# Mutating a minibinder against mitochondrial elongation factor Ts

An exposed β-sheet poses a mixed chemical problem: hydrophobic side chains lie beside charged ones and backbone polar groups, and a binder must compensate for the water it displaces. Such a surface was the site here, on mitochondrial elongation factor Ts from Geodia barretti.

Target: MAQISAALVKQLRDKTGAGMMDCKKALTETDGELEAAVDWLRKSGLAQAARKAGRTAAEGLIGMATAPGKAAMVEINAETDFVARNADFQAVVREVARIALDCEGDLAVSRDSLDQTMVERERGVLAEQARAEGKPENIIEKMIEGRLRKFFEEVVLLEQTWVIDGETRVKSVLESLAGTLDTSVAVSDFVRYQLGEGIERESKDFAAEVAAQLGS

Starting binder, 72 residues: MLEELEAVARAYARGEISILDVYRFHRRVQRMMKRGEIPDAAERRELTRRMIAVIERAAERGVLRPGERGSR

The predicted pose of the binder on its target:
Amino acid sequence: MAQISAALVKQLRDKTGAGMMDCKKALTETDGELEAAVDWLRKSGLAQAARKAGRTAAEGLIGMATAPGKAAMVEINAETDFVARNADFQAVVREVARIALDCEGDLAVSRDSLDQTMVERERGVLAEQARAEGKPENIIEKMIEGRLRKFFEEVVLLEQTWVIDGETRVKSVLESLAGTLDTSVAVSDFVRYQLGEGIERESKDFAAEVAAQLGS
Amino acid sequence: MLEELEAVARAYARGEISILDVYRFHRRVQRMMKRGEIPDAAERRELTRRMIAVIERAAERGVLRPGERGSR
Repeated sequence: MAQISAALVKQLRDKTGAGMMDCKKALTETDGELEAAVDWLRKSGLAQAARKAGRTAAEGLIGMATAPGKAAMVEINAETDFVARNADFQAVVREVARIALDCEGDLAVSRDSLDQTMVERERGVLAEQARAEGKPENIIEKMIEGRLRKFFEEVVLLEQTWVIDGETRVKSVLESLAGTLDTSVAVSDFVRYQLGEGIERESKDFAAEVAAQLGS
Repeated sequence: MLEELEAVARAYARGEISILDVYRFHRRVQRMMKRGEIPDAAERRELTRRMIAVIERAAERGVLRPGERGSR
């Protein structure tokens, strides 16, 4: 059994932001090898949680995107100023702002930040639609789950599809970037404005307007 | 609210506040609009127009660090 010195535990804590007891456990599990202990903490998720607890919210970038009559700003946090200067990080922040700009209606950052009353109302609407289509009851629950997933993909920023490849979720791009740069990356919040649309005019009237124009 | 928006825009342009402060002001206004605290439709439309213009000016660089201040 390797002797785990207080200095080594402190060094791991300084590197990872994990708690003293978790750092001691990680070093014990990896026989005192510092880099192995870092990896152990990362796999367990403890280093990421501790980094968020121990860092300031001031680091990262504000991404901005505009188009005629609309604008968006997104706050994406990272742990250090060095990460904020990274070209890949800057490119990702720019693209997340563009994605937020191009989405319709009210977006939430994550599924967890959605108003649960809104989610339950949408579930009810989807259930009524599935029954109106004449589907068997034994299939309806599965249909609702699939349609609800598509709903999240429309109203949750992290669930949006990365524009360049059309398949990867925004969430997955951020997770990959965090791994590559060895930092936490989190979308804190965003704002979006659209002239003439705001929050009182959803895409409902726009869709009807487009249909009328196409019917001429 | 238009007077407060113009004060924020001027303060940013003079380097007195950061882009993060501008962003936080925009979040507050957006929440007020969603809660119906700005009932006059003409005021909401003008606020939206001006908030877009502030973002358009800042967006020439695309991304900014939260502590960056106006200097252009």

All structures and outcomes were computed, and none was tested experimentally. Each round mutated the binder, starting from the best design so far, and was judged against that design.

## Round 1: V63P

Binder loop residue V63 lay against target L61, Q90, V93 and R94. The calculation favored proline, which was kept. It retained these contacts except Q90, and its ring may have usefully stiffened the loop.

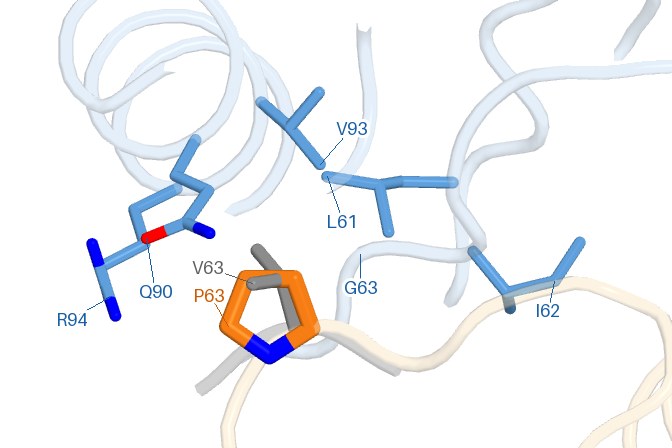
V63P near target L61, Q90, V93 and R94, with the old side chain gray, the new one orange and target residues blue. In every panel, a dashed line is a polar contact in that particular model; some don't hold up in repeat predictions, and the text doesn't count them.

## Round 2: R31G/P63A

R31 had no stable partner, while P63 touched target L61, V93 and R94. The modelled interface was no better or worse, and neither mutation was kept. The binder shifted, and A63 traded those contacts for a backbone hydrogen bond to target M64, perhaps an even exchange.

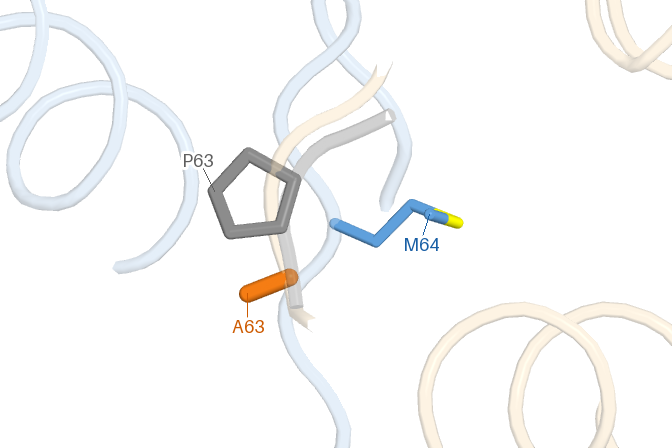
P63A beside target M64, with the old binder overlaid on the new pose.

## Round 3: A59M/P63E

A59 grazed target M64 and T66, and P63 still met target L61, V93 and R94. The calculation was indifferent, so both stayed. In a shifted pose, M59 covered target M64, A65 and T66, possibly compensating for E63, which found no lasting contact.

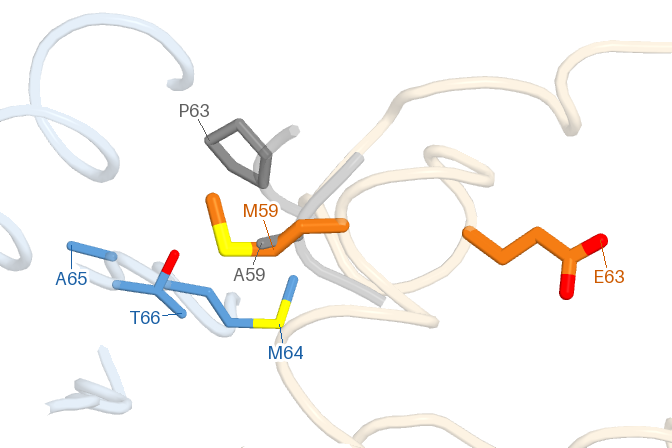
Overlay of A59M/P63E near target M64, A65 and T66.

## Round 4: P63I/G67K

P63 rested on target L61, V93 and R94, whereas loop residue G67 had no regular partner. The modelled interface improved, and both mutations were carried forward.

I63 touched target R94 and formed a backbone hydrogen bond with target M64. K67 lay along target G60, L61 and I62, hydrogen-bonded to N77 and the backbones of A57 and G60, and formed a salt bridge with E75. Lysine plausibly suited this spot because its hydrocarbon stem can pack while its charged tip reaches an acid, although neither mutation was tested alone.

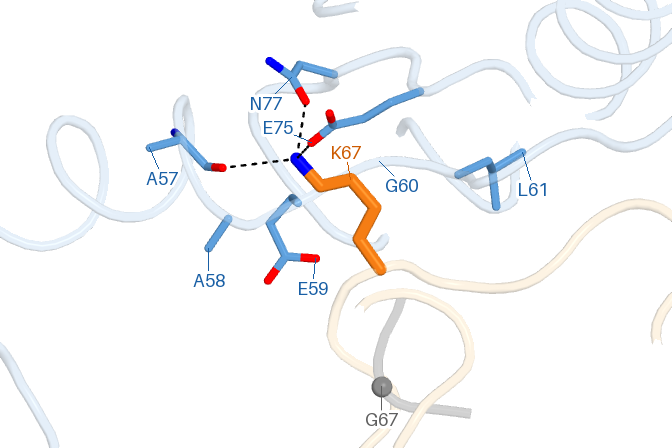
Overlay of G67K among target A57, G60, L61, E75 and N77.

## Round 5: Y23L

Y23, on the binder's second helix, contacted target I62, M73, E75, D189 and F190, hydrogen-bonding to the backbone of the last two. Leucine was disfavored and dropped. It reached only target M73, E75 and V191 and made no hydrogen bonds, suggesting that it was too short to span the patch.

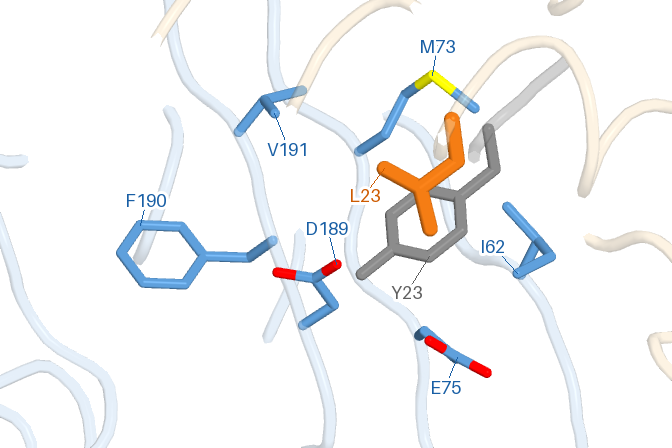
Y23L with target I62, M73, E75, D189, F190 and V191.

## Round 6: Y23F/K34R

Y23 held the same patch, and K34, further along the helix, formed a salt bridge with target D106. This pair made little difference to the calculation and was not adopted. F23 preserved tyrosine's packing and added target V74 and V191, while R34 only brushed target D106 and L107. The ring therefore seemed more important than its hydroxyl.

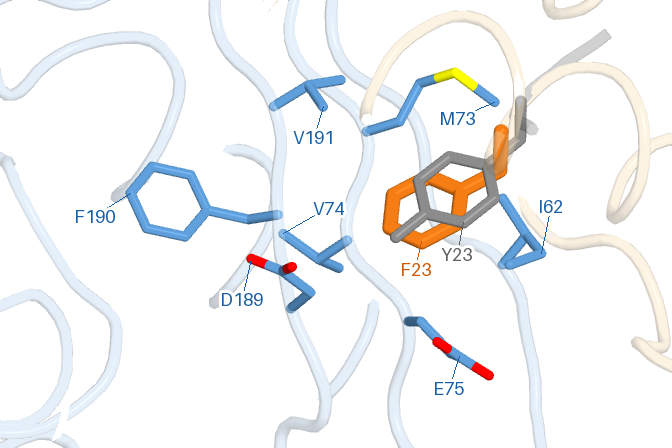
Y23F with target I62, M73, V74, E75 and D189 to V191.

## Round 7: Y23A

The Y23 ring, which stretched from target I62 to F190, was cut back to a methyl group. This was expected to hurt, and tyrosine stayed. A23 scarcely reached target M73, consistent with a need for a broad side chain.

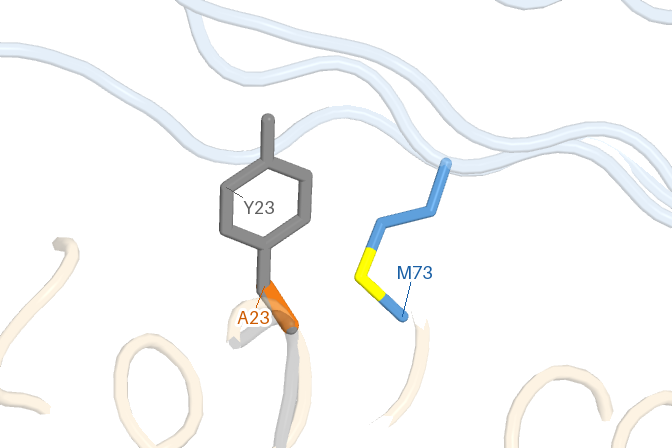
Overlay of Y23A beside target M73.

## Round 8: Y23N/G62M

Y23 had its extensive contacts on the sheet, while loop residue G62 only skimmed target M64. The modelled interface deteriorated sharply, and the pair was discarded. N23 touched only target M73, and M62 gained nothing. Lost aromatic packing probably contributed, but the methionine's share could not be separated.

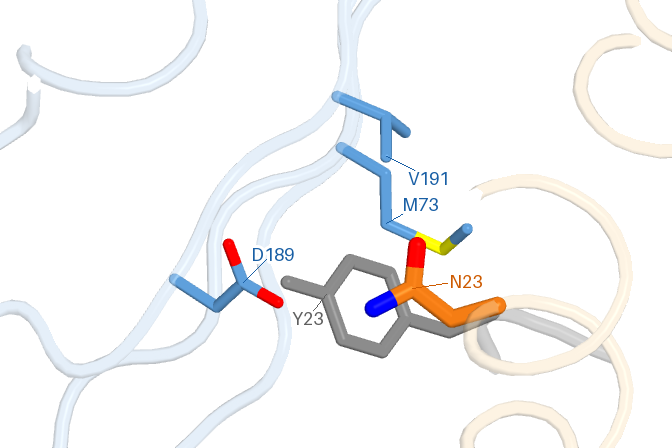
Overlay of Y23N near target M73, D189 and V191.

## Round 9: R27L

R27, on the second helix, formed salt bridges with target E75 and D189 and leaned on D189 and V191. Leucine was neutral in the calculation and was not retained. It kept the packing without the charge, so these salt bridges apparently offered little net benefit.

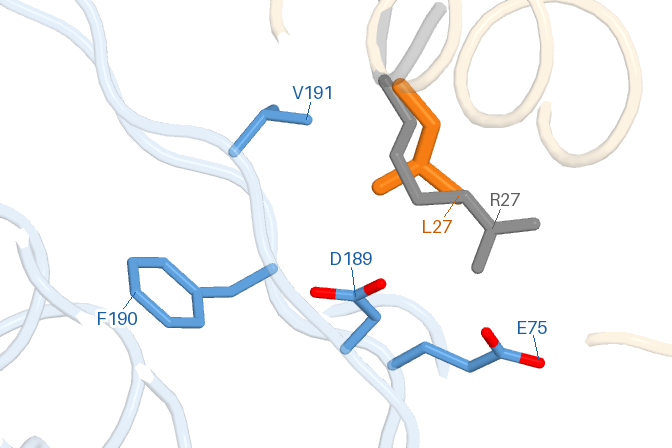
R27L with target E75, D189, F190 and V191.

## Round 10: H26F/R27L

H26 lay against target M73, V191 and Y193, and R27 still paired with target E75 and D189. Together the mutations were expected to help, and both were kept.

F26 touched target V191 and preserved a backbone hydrogen bond to target Y193, while L27 packed as in round 9. Nearby, binder Y23 gained contact with target V191, and binder Q30 added hydrogen bonds to target F190 and Y193. Since R27L alone was neutral, phenylalanine probably mattered, by itself or with leucine, although its own contacts did not explain why.

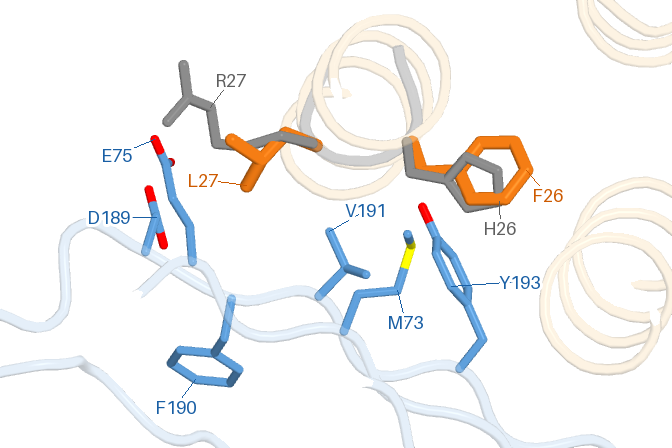
H26F/R27L with target M73, E75, D189, V191 and Y193.

## Round 11: E68G

Loop residue E68 made only glancing contact with target A58. The modelled interface held level, so glutamate remained. G68 merely brushed target A58 and E59, suggesting that the acidic side chain had contributed little.

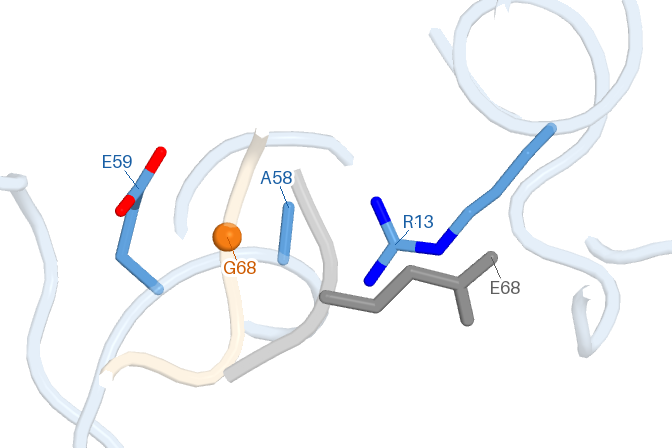
Overlay of E68G near target R13, A58 and E59.

## Round 12: R31Y/R69D

By now R31 formed a salt bridge with target D189, and loop residue R69 another with target E59. The calculation showed no preference, and the arginines stayed. Neither replacement found a stable partner. The lost bridges may have been worth little because water competes well for surface charges.

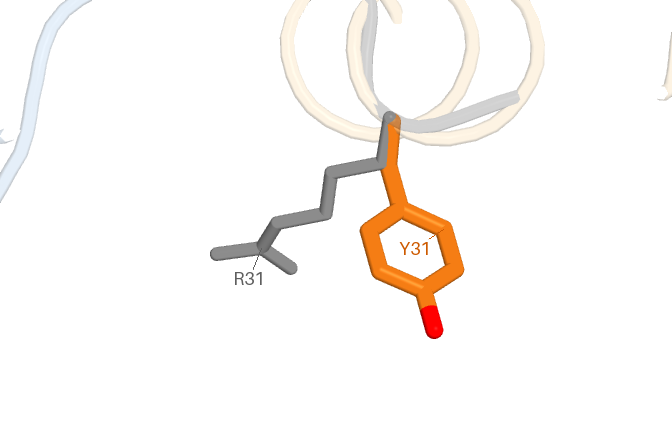
Overlay of R31Y, with no target residue close enough to draw.

## Round 13: P66L/R69K

P66, in the binder's strand, lightly touched target G60 and L61, while R69 paired with target E59. The mutations were expected neither to help nor to hurt and were left behind. L66 settled against target L61 and R85, and K69 lost the bridge. These effects may have cancelled, or both been small.

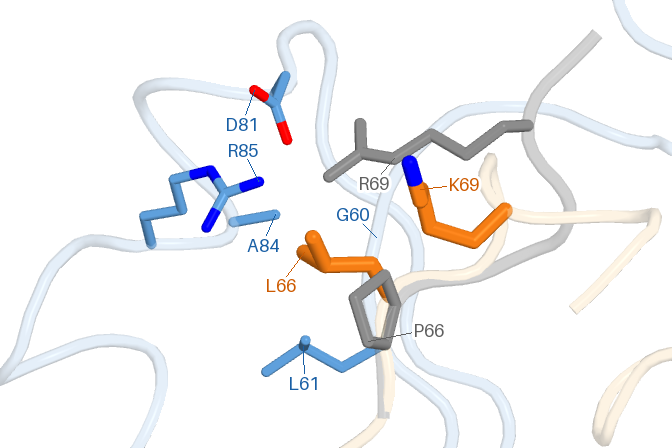
Overlay of P66L/R69K near target G60, L61, D81, A84 and R85.

## Round 14: I55M/R69Y

I55, on the third helix, sat on target M64, A71 and M73, and R69 bridged to target E59. With the modelled interface about as good as before, neither mutation was kept. M55 exchanged target M64 for A72 and Y193, apparently equivalent packing, and Y69 only grazed target G17.

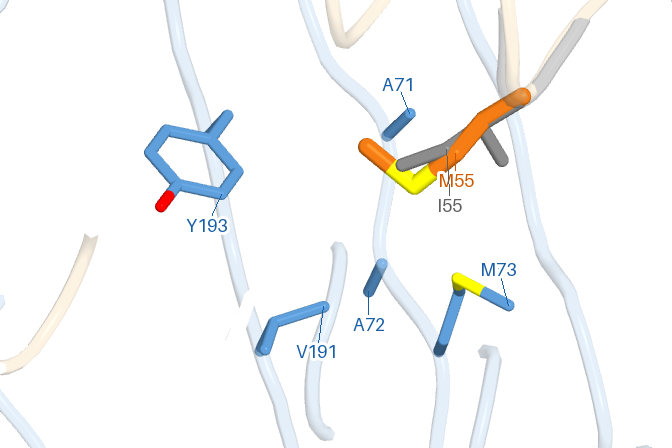
Overlay of I55M with target A71, A72, M73 and Y193.

## Round 15: L27V/E68R

L27 covered target D189 and V191, whereas E68 hardly reached target A58. The calculation disfavored the pair, which was dropped. R68 gained a salt bridge with target E59, but V27 lost target D189. The binder also shifted, and its I63 and R65 lost their backbone hydrogen bonds to target M64 and I62. Those losses probably outweighed the new charge pair.

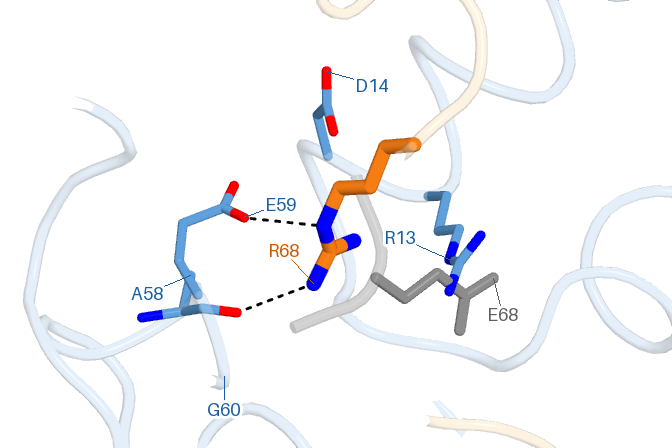
Overlay of E68R near target A58, E59 and G60.

## Round 16: F26H/L64Q

F26 touched target V191, and strand residue L64 nestled among target L61, Q90, V93 and R94. The modelled interface deteriorated, so both were restored. In a shifted pose, H26 regained its earlier packing, while Q64 left leucine's site to touch target M64 and form a backbone hydrogen bond with target I62. Losing either hydrophobic side chain could have been responsible.

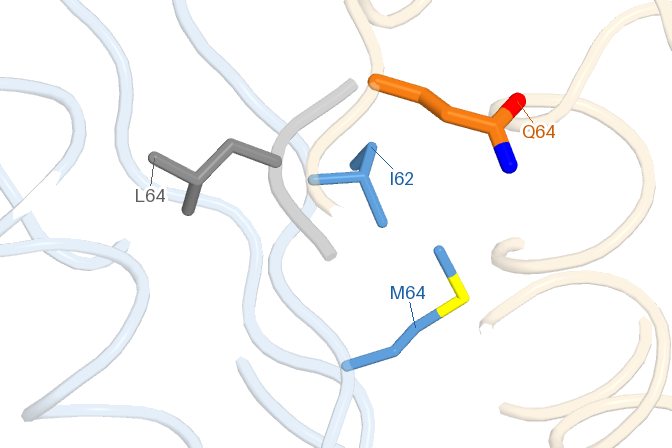
Overlay of L64Q beside target I62 and M64.

## Round 17: A59K

A59, on the third helix, rested on target M64. Lysine left the prediction essentially unchanged and was not adopted. It added contacts with target A65 and T66, including a hydrogen bond to T66, perhaps offset by the cost of ordering a flexible chain.

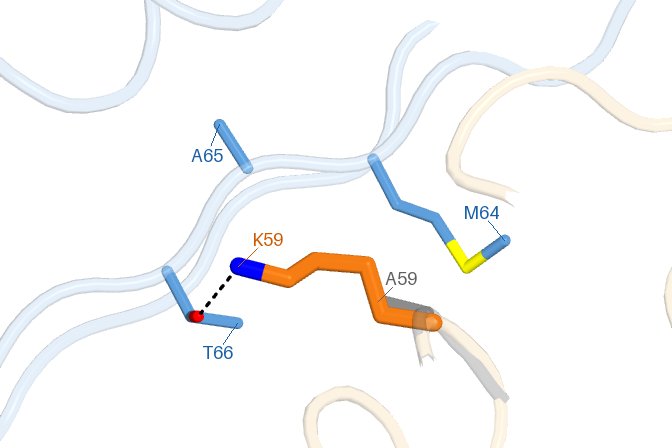
A59K with target M64, A65 and T66.

## Round 18: L20F/A58I

L20, on the second helix, skimmed target I62 and E75, and A58, on the third, touched target M64. The calculation favored neither version, so the design stood. F20 made only marginal contacts and I58 still met only target M64, so the extra bulk apparently found little to fill.

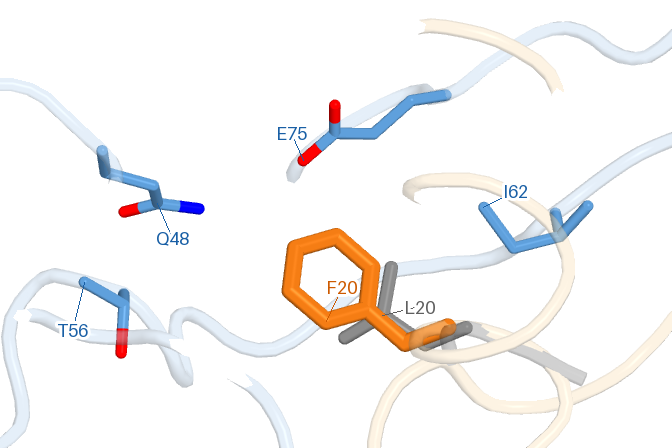
Overlay of L20F near target Q48, T56, I62 and E75.

## The resulting design

The best design overall came from round 10. It differed from the start by H26F/R27L/V63I/G67K and was strongly favored over it, with a confidently predicted interface.

Final binder: MLEELEAVARAYARGEISILDVYRFFLRVQRMMKRGEIPDAAERRELTRRMIAVIERAAERGILRPKERGSR

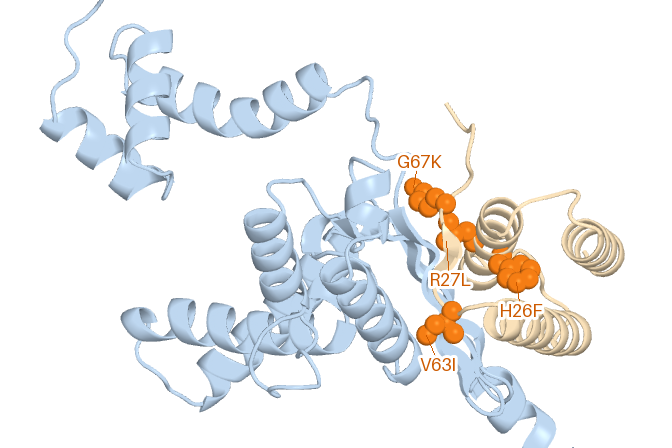
The final complex, with the target pale blue, the binder pale orange and side chains that differ from the start as orange spheres.

## What this target wants from a binder

The predictions favored an aromatic ring at binder position 23, spanning target I62, M73, E75 and D189 to V191. Tyrosine and phenylalanine both served, whereas designs with leucine, alanine or asparagine fared worse. Beside it, the hydrophobic binder pair F26 and L27 was favored over target V191. The third helix extended the packing, with binder I52 and I55 around target A71.

Along the target's G60 to M64 strand, the predictions favored backbone hydrogen bonds together with binder I63 and K67, whose long cationic side chain reached target E75 and N77. A hydrophobic residue at binder position 64 probably supported this arrangement.

Extra bulk at binder positions 20, 58 and 59 brought no predicted gain in the combinations tried, and salt bridges from positions 27, 31 and 69 appeared dispensable. The changes to avoid, by these calculations, were removing the ring at 23, making 26 and 64 polar together, and giving up backbone pairing for a peripheral salt bridge.